# A Minibinder Against Leucine-Rich Repeat-Containing Protein 59: A Case Study

The target is leucine-rich repeat-containing protein 59, from Protostomia.

Target sequence: MAKNSLRDRVDGNELDLSLSNLSVVPVKEIAALKKANHLDLSCNQLKALNDIFSTSLTHLVKIDLSKNQLTSLPHNFGSLKNLQHLDVLGNQLTTLPVSFCQLIKLKWLDLKDNPIEEPLKTVAGNCLNDAECKKCAQKVRKCKCFMLSGV

Starting binder, 85 residues: NEEDLTEEEKKEERLFDNFEEKIKEIAPILMRHLSQKDVFALFLKALDAEELEEQDFAFAKLKALAEEKEREWEKENGISPGSRR

Nothing here was measured in the laboratory: the structures and the binding outcomes alike are computational predictions.

1. The first variant carried a single mutation, F16→L, in the binder's helix 1. In the starting design, which was the first lead, F16 lay against the target's R141, K142 and C145. Against the target, the F16→L form was predicted to perform worse than the current lead, so the starting design was kept. The model did not settle on a reliable placement for L16, and no new contacts can be read. Leucine is smaller than phenylalanine and has no aromatic ring, so it probably covered this patch less well.

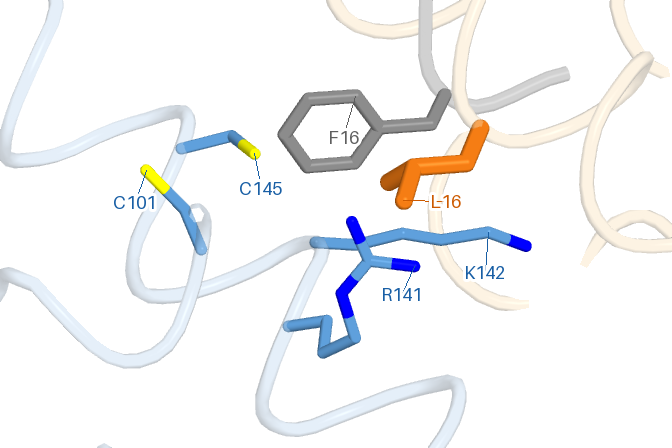
F16→L in close-up, with the old side chain in gray, the new one in orange and the target's C101, R141, K142 and C145 in blue. Dashes in these pictures mark polar contacts in a single prediction; some don't hold up in repeat predictions, and the text doesn't count them.

2. Two mutations were made together: L15→Q in helix 1 and F40→D in helix 2. L15 had only a marginal contact with the target's K142, whereas F40 rested on P119, V123, C143 and F146. For the binder in complex with the target, the double variant was predicted to be an affinity-reducing change, and the lead stayed in place. Neither new side chain was positioned reliably. Aspartate is short and charged, a poor substitute for a large ring on a mostly nonpolar surface, which may account for the result. The pair was not separated, however, so L15→Q may have contributed.

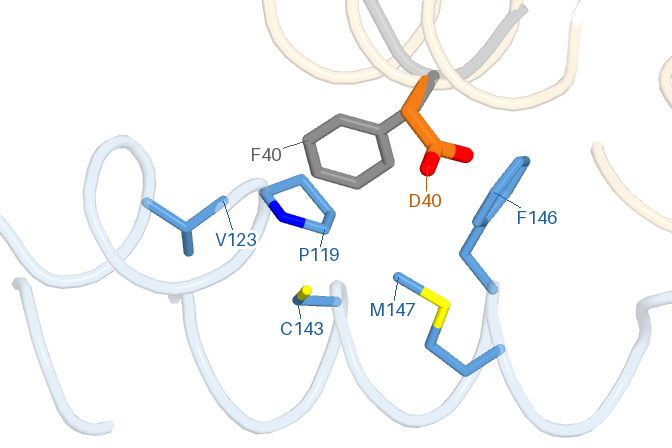
F40→D in close-up, laid onto the earlier design's pose, with the target's P119, V123, C143, F146 and M147.

3. The next variant returned to position 16 with F16→W. The lead's F16 still covered the target's R141, K142 and C145. Versus the current lead, F16→W was predicted to bind worse, and it was not carried forward. Again the model gave no dependable position for the new side chain. Tryptophan keeps the aromatic character but is larger than phenylalanine. Since the smaller leucine also fell short, the likeliest reading is that this site is matched to the size of phenylalanine.

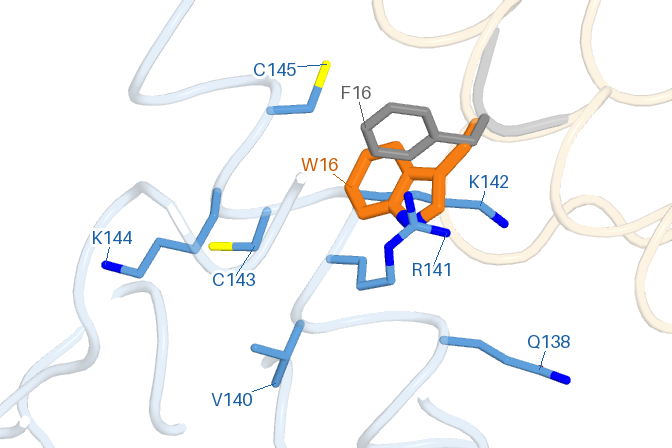
F16→W in close-up, laid onto the earlier design's pose, with the target's Q138, V140, R141, K142, C143, K144 and C145.

4. This variant combined I23→M in helix 1 with L47→R in helix 2. I23 sat against the target's F146. L47 touched V123, K139, K142 and C143, and its backbone also formed a hydrogen bond to K142. Against the target, the double-mutation form was expected to perform worse than the current lead, which therefore remained unchanged. No trustworthy contacts emerged for M23 or R47. An arginine at position 47 would bring positive charge towards two lysines, K139 and K142, so repulsion is a plausible cause. The share owed to I23→M is unknown.

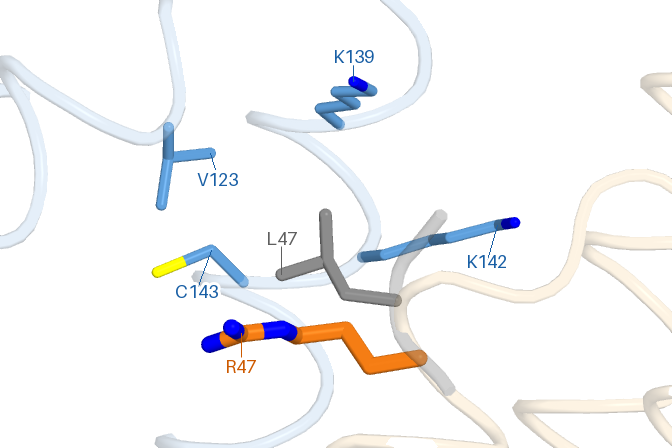
L47→R in close-up, with the target's V123, K139, K142 and C143.

5. F40→K tested helix 2 again, this time as a single mutation. F40 was in contact with the target's P119, V123, C143 and F146. For the binder in complex with the target, the variant was predicted to be an affinity-neutral change, about level with the lead, and it was not adopted. K40 now touched only T122, and the binder's V39 lost its contact with F146. In exchange, the binder's A27 and L30 both came to rest on F146. These gains elsewhere may have offset the lost ring, which suggests that position 40 has some freedom.

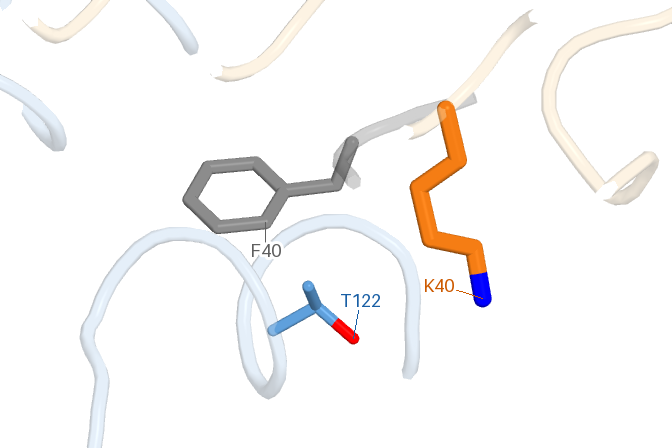
F40→K in close-up, with the old binder laid onto the new pose and the target's T122 drawn.

6. The mutation A58→S lay in helix 3, where A58 had no lasting contact with the target. Versus the current lead, A58→S was predicted to bind worse, and the lead was retained. The model offered no reliable pose for S58. Serine is only slightly larger than alanine but is polar, and because the position does not touch the target, any effect was probably indirect. The contacts themselves do not explain the result.

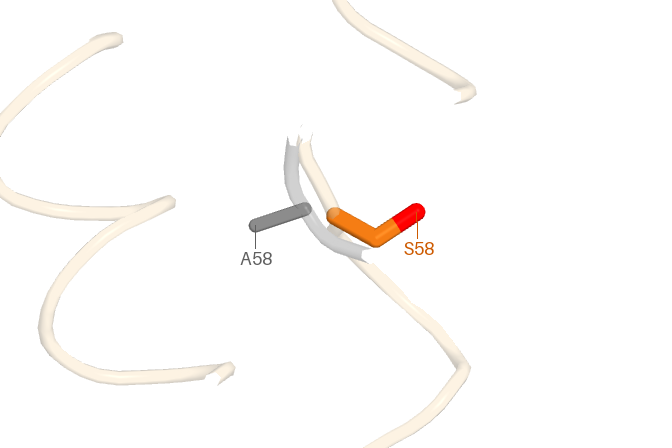
A58→S in close-up, laid onto the earlier design's pose, with no target residue near enough to be drawn.

7. E12→D changed one acidic residue of helix 1 for another. E12 was packed against the target's Q138. Against the target, the E12→D form was predicted to perform better than the current lead, and it became the new lead. D12 kept the same partner, Q138. The negative charge was unchanged and only the side chain's length was reduced, so the shorter acid may simply fit better beside Q138. The list of contacts does not show this directly.

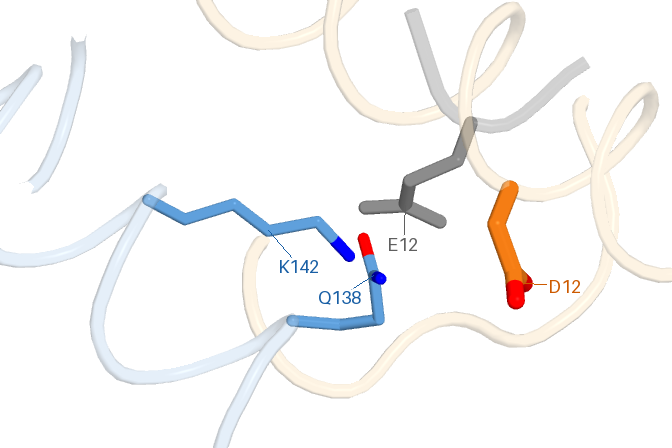
E12→D in close-up, with the target's Q138 and K142.

8. Position 58 in helix 3 was mutated again, now as A58→Y, in the lead carrying D12. A58 still made no steady contact with the target. For the binder in complex with the target, the variant was predicted to be an affinity-enhancing change, and it replaced the lead. Y58 did not touch the target either. Elsewhere, the binder's A27 gained contacts with F146 and S149, and L30 gained one with F146, while F40 gave up V123, C143 and F146. A large aromatic residue may have helped indirectly, by altering how the binder's own helices pack, but this is only an inference.

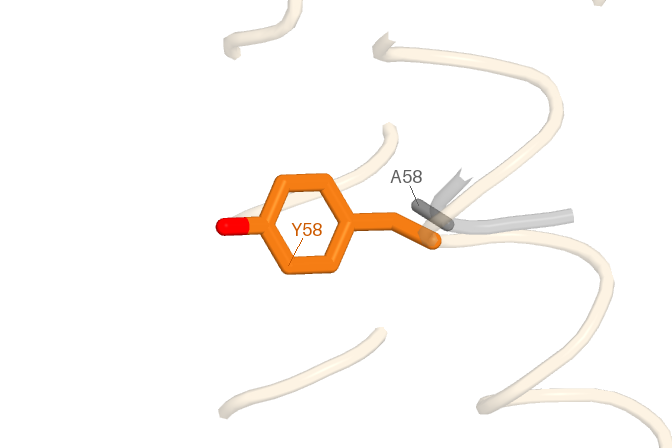
A58→Y in close-up, with no target residue near enough to be drawn.

9. E21→R reversed the charge at a helix 1 position that had no steady contact with the target. Versus the current lead, E21→R was predicted to bind about equally well, so the lead was left as it was. R21 also made no lasting contact. One change appeared further along the helix, where the binder's D4 lost its salt bridge with the target's K105. A residue that faces no partner can probably change charge at little cost, which would fit this result.

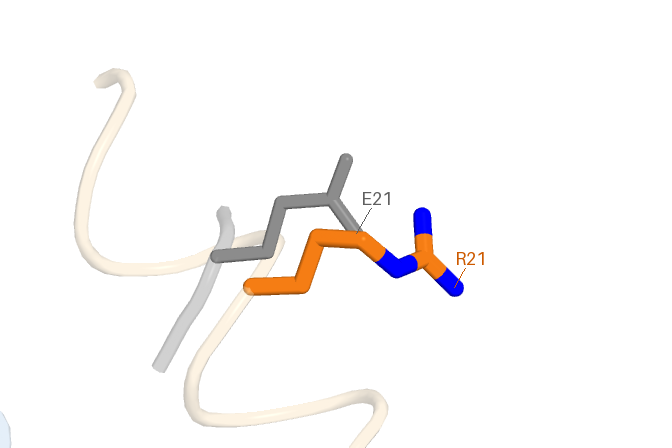
E21→R in close-up, with no target residue near enough to be drawn.

10. Two helix 1 mutations were combined, D4→N and R14→E. In the lead, D4 both packed against the target's K105 and formed a salt bridge with it, while R14 touched nothing on the target. Against the target, the double-mutation form was predicted to perform on a par with the current lead, and it was not carried forward. N4 and E14 made no steady contacts. The binder's E13 lost its salt bridge with R141, and L44 lost its contact with V123. Asparagine has no charge with which to hold K105, yet the predicted cost was negligible, so that salt bridge probably mattered little.

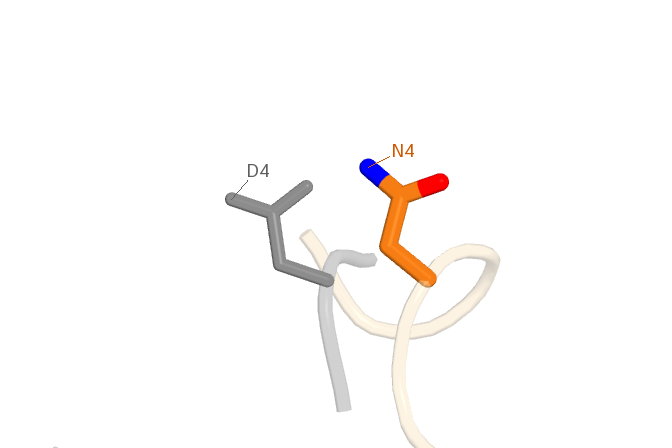
D4→N in close-up, with the old binder laid onto the new pose and no target residue near enough to be drawn.

11. L34→F, in the loop after helix 1, was paired with K61→Q in helix 3. L34 lay against the target's P119 and F146, and K61 had no steady contact. For the binder in complex with the target, the double variant was predicted to be an affinity-enhancing change, and it became the new lead. F34 met the same two residues, P119 and F146, and Q61 remained out of contact. The larger aromatic side chain may cover this nonpolar patch more fully, but the two mutations were never tested apart.

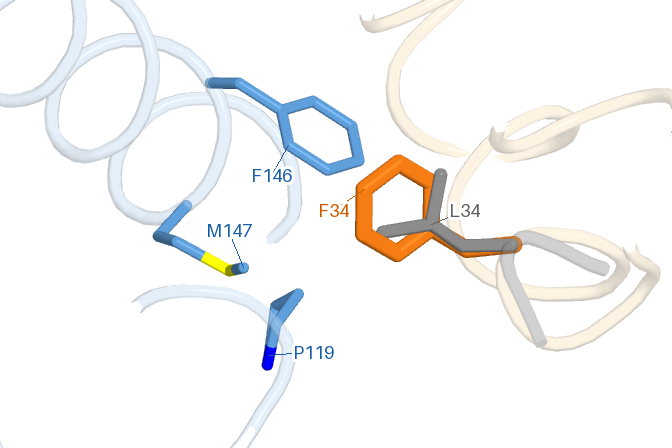
L34→F in close-up, with the target's P119, F146 and M147.

12. F19→D was a single mutation in helix 1, at a residue packed against the target's K142. Versus the current lead, F19→D was predicted to bind far worse, and the lead was kept. The model found no dependable placement for D19. An acidic residue might have been expected to pair with the lysine, but the prediction gives no sign that it did. More probably, the site depends on the large nonpolar surface that phenylalanine supplies and aspartate lacks.

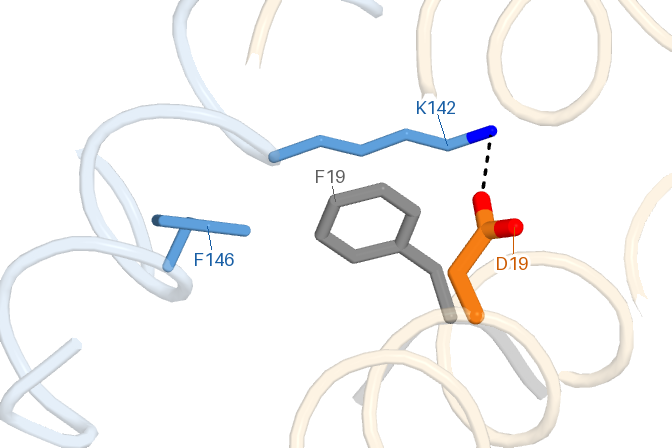
F19→D in close-up, with the target's K142 and F146.

13. Q55→E in helix 3 was joined with S80→P in the loop near the binder's C-terminus. Q55 made only a fleeting contact with the target's K142, and S80 made none. Against the target, the double-mutation form was predicted to perform far worse than the current lead, which stayed in place. E55 did form a salt bridge with K142, but the whole binder shifted. L5 moved onto K105, E13 onto I104 and L15 onto K142, while A27 lost F146 and S149, and L30 lost F146. One new ionic contact probably did not repay the nonpolar contacts given up. Which mutation caused the shift is not known.

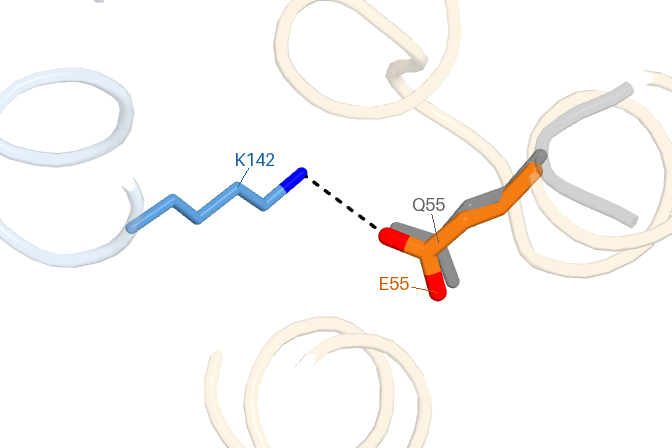
Q55→E in close-up, with the target's K142.

14. R14→E in helix 1 was tried again, now alongside S83→A in the C-terminal loop. Neither R14 nor S83 had a steady contact with the target. For the binder in complex with the target, the double variant was predicted to be an affinity-neutral change, and the lead was not replaced. E14 and A83 were likewise out of contact. Both positions probably lie too far from the target for a change in charge or polarity to matter much.

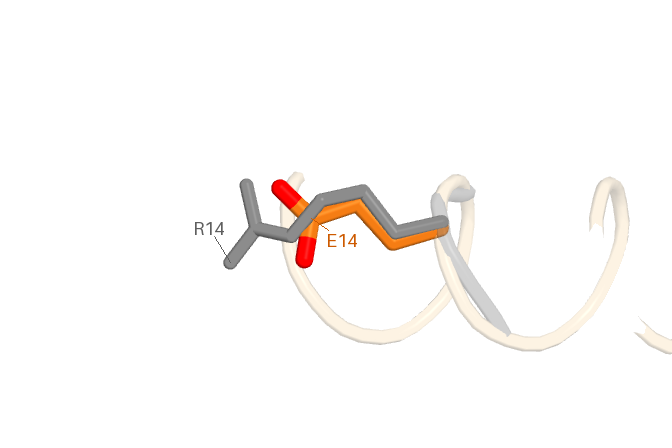
R14→E in close-up, with no target residue near enough to be drawn.

15. Two leucines were enlarged together, L30→F in helix 1 and L47→F in helix 2. L30 lay against the target's F146. L47 contacted V123, K139 and K142, with its backbone hydrogen-bonded to K142. Versus the current lead, the L30→F and L47→F pair was predicted to bind far worse, and the lead was retained. Neither phenylalanine was placed reliably. The added bulk may not fit in these already occupied places, though the separate effects cannot be told apart.

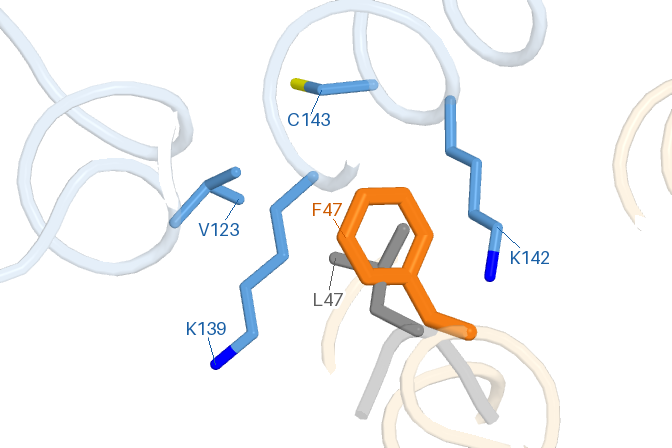
L47→F in close-up, with the target's V123, K139, K142 and C143.

16. D4→N in helix 1 was combined with A46→V in helix 2. In this lead, neither D4 nor A46 had a steady contact with the target. Against the target, the double-mutation form was predicted to perform better than the current lead, and it was carried forward as the new one. N4 and V46 still did not touch the target. Even so, the binder's F19 gained F146, F34 gained M147 and F43 gained C143, while L47 lost its backbone hydrogen bond to K142. Valine is larger than alanine and may have shifted the binder's own packing slightly, but the contacts do not show which mutation was responsible.

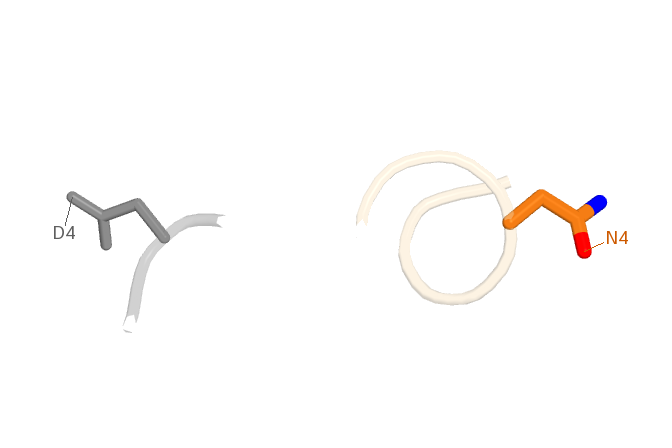
D4→N in close-up, with the old binder laid onto the new pose and no target residue near enough to be drawn.

17. F34→L, in the loop after helix 1, was paired with Q55→P in helix 3. F34 now covered the target's P119, F146 and M147, while Q55 only grazed K142. For the binder in complex with the target, the double variant was predicted to be a strongly affinity-reducing change, and the lead was unchanged. No reliable pose was obtained for either residue. Proline tends to disrupt helices, so damage to helix 3 is one likely cause. The loss of the ring at position 34 may have added to it.

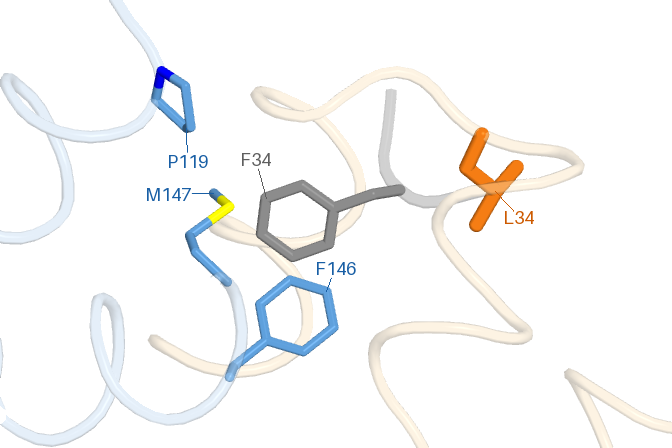
F34→L in close-up, laid onto the earlier design's pose, with the target's P119, F146 and M147.

18. The last variant placed two leucines in helix 1, F19→L and A27→L. F19 lay against the target's K142 and F146, and A27 against F146 and S149. Versus the current lead, the F19→L and A27→L pair was predicted to bind far worse, and it was set aside. Neither leucine was positioned with confidence. Leucine is smaller than phenylalanine but larger than alanine, so the pair may have left one site underfilled and the other crowded. The two effects were not separated.

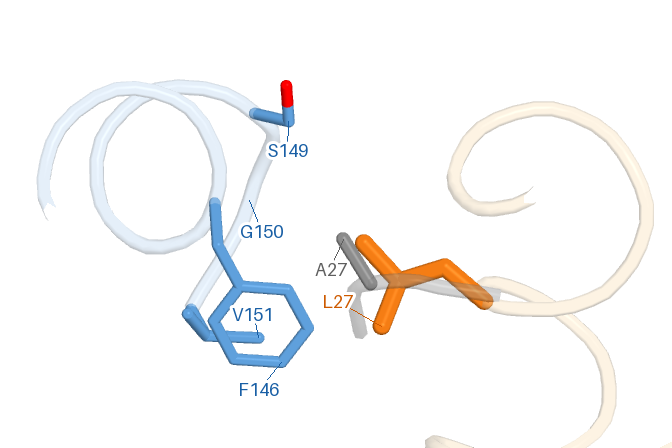
A27→L in close-up, with the target's F146, S149, G150 and V151.

The best design overall was therefore the lead set by the D4→N and A46→V variant, which also carried E12→D, A58→Y, L34→F and K61→Q. It was predicted to bind far better than the starting design.

Final binder: NEENLTEEEKKDERLFDNFEEKIKEIAPILMRHFSQKDVFALFLKVLDAEELEEQDFYFAQLKALAEEKEREWEKENGISPGSRR

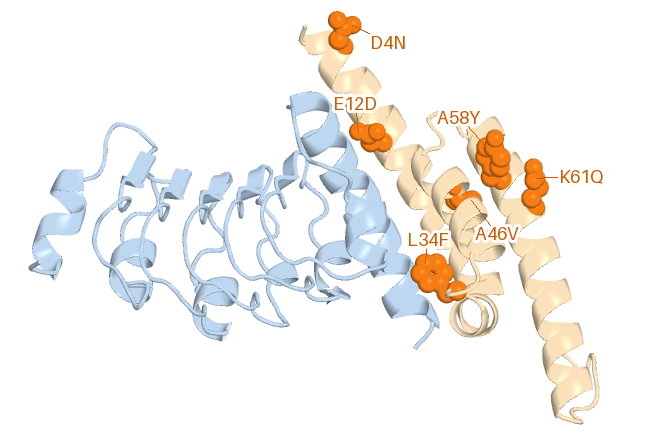
The whole final complex, with the target in pale blue, the binder in pale orange and the side chains that differ from the start shown as orange spheres.

What this target wants from a binder, as far as the predictions go, is a nonpolar face bordered by acidic residues. The center of that face is the target's F146, which the final design meets with F19, I23, A27, L30, M31, F34 and F43. Position 16 favors phenylalanine over both leucine and tryptophan. Position 19 also favors phenylalanine: aspartate was predicted to be far worse, and leucine failed in a pair that leaves its own effect uncertain. An aromatic residue at position 34 looks favorable beside P119, F146 and M147, though it was only ever tested with a second mutation. Position 40 is more forgiving, since lysine was about as good as phenylalanine, while aspartate was part of a worse pair.

Around this face the target presents several positive charges. The binder's E9 and D48 form salt bridges with K107 and K139, which makes acidic residues sensible there, although neither was mutated. At position 12, beside Q138, the predictions favor aspartate over glutamate. Position 58 never touches the target, yet tyrosine was favored there and serine was not, so residues away from the interface also deserve attention.

The predictions advise against putting a charge in place of F19, and they urge caution about positive charge or extra bulk at position 47, added bulk at position 27 and proline within helix 3. Those last cautions rest on paired mutations and are less certain. A new salt bridge is also no guarantee of improvement if the binder must shift away from F146 to make it.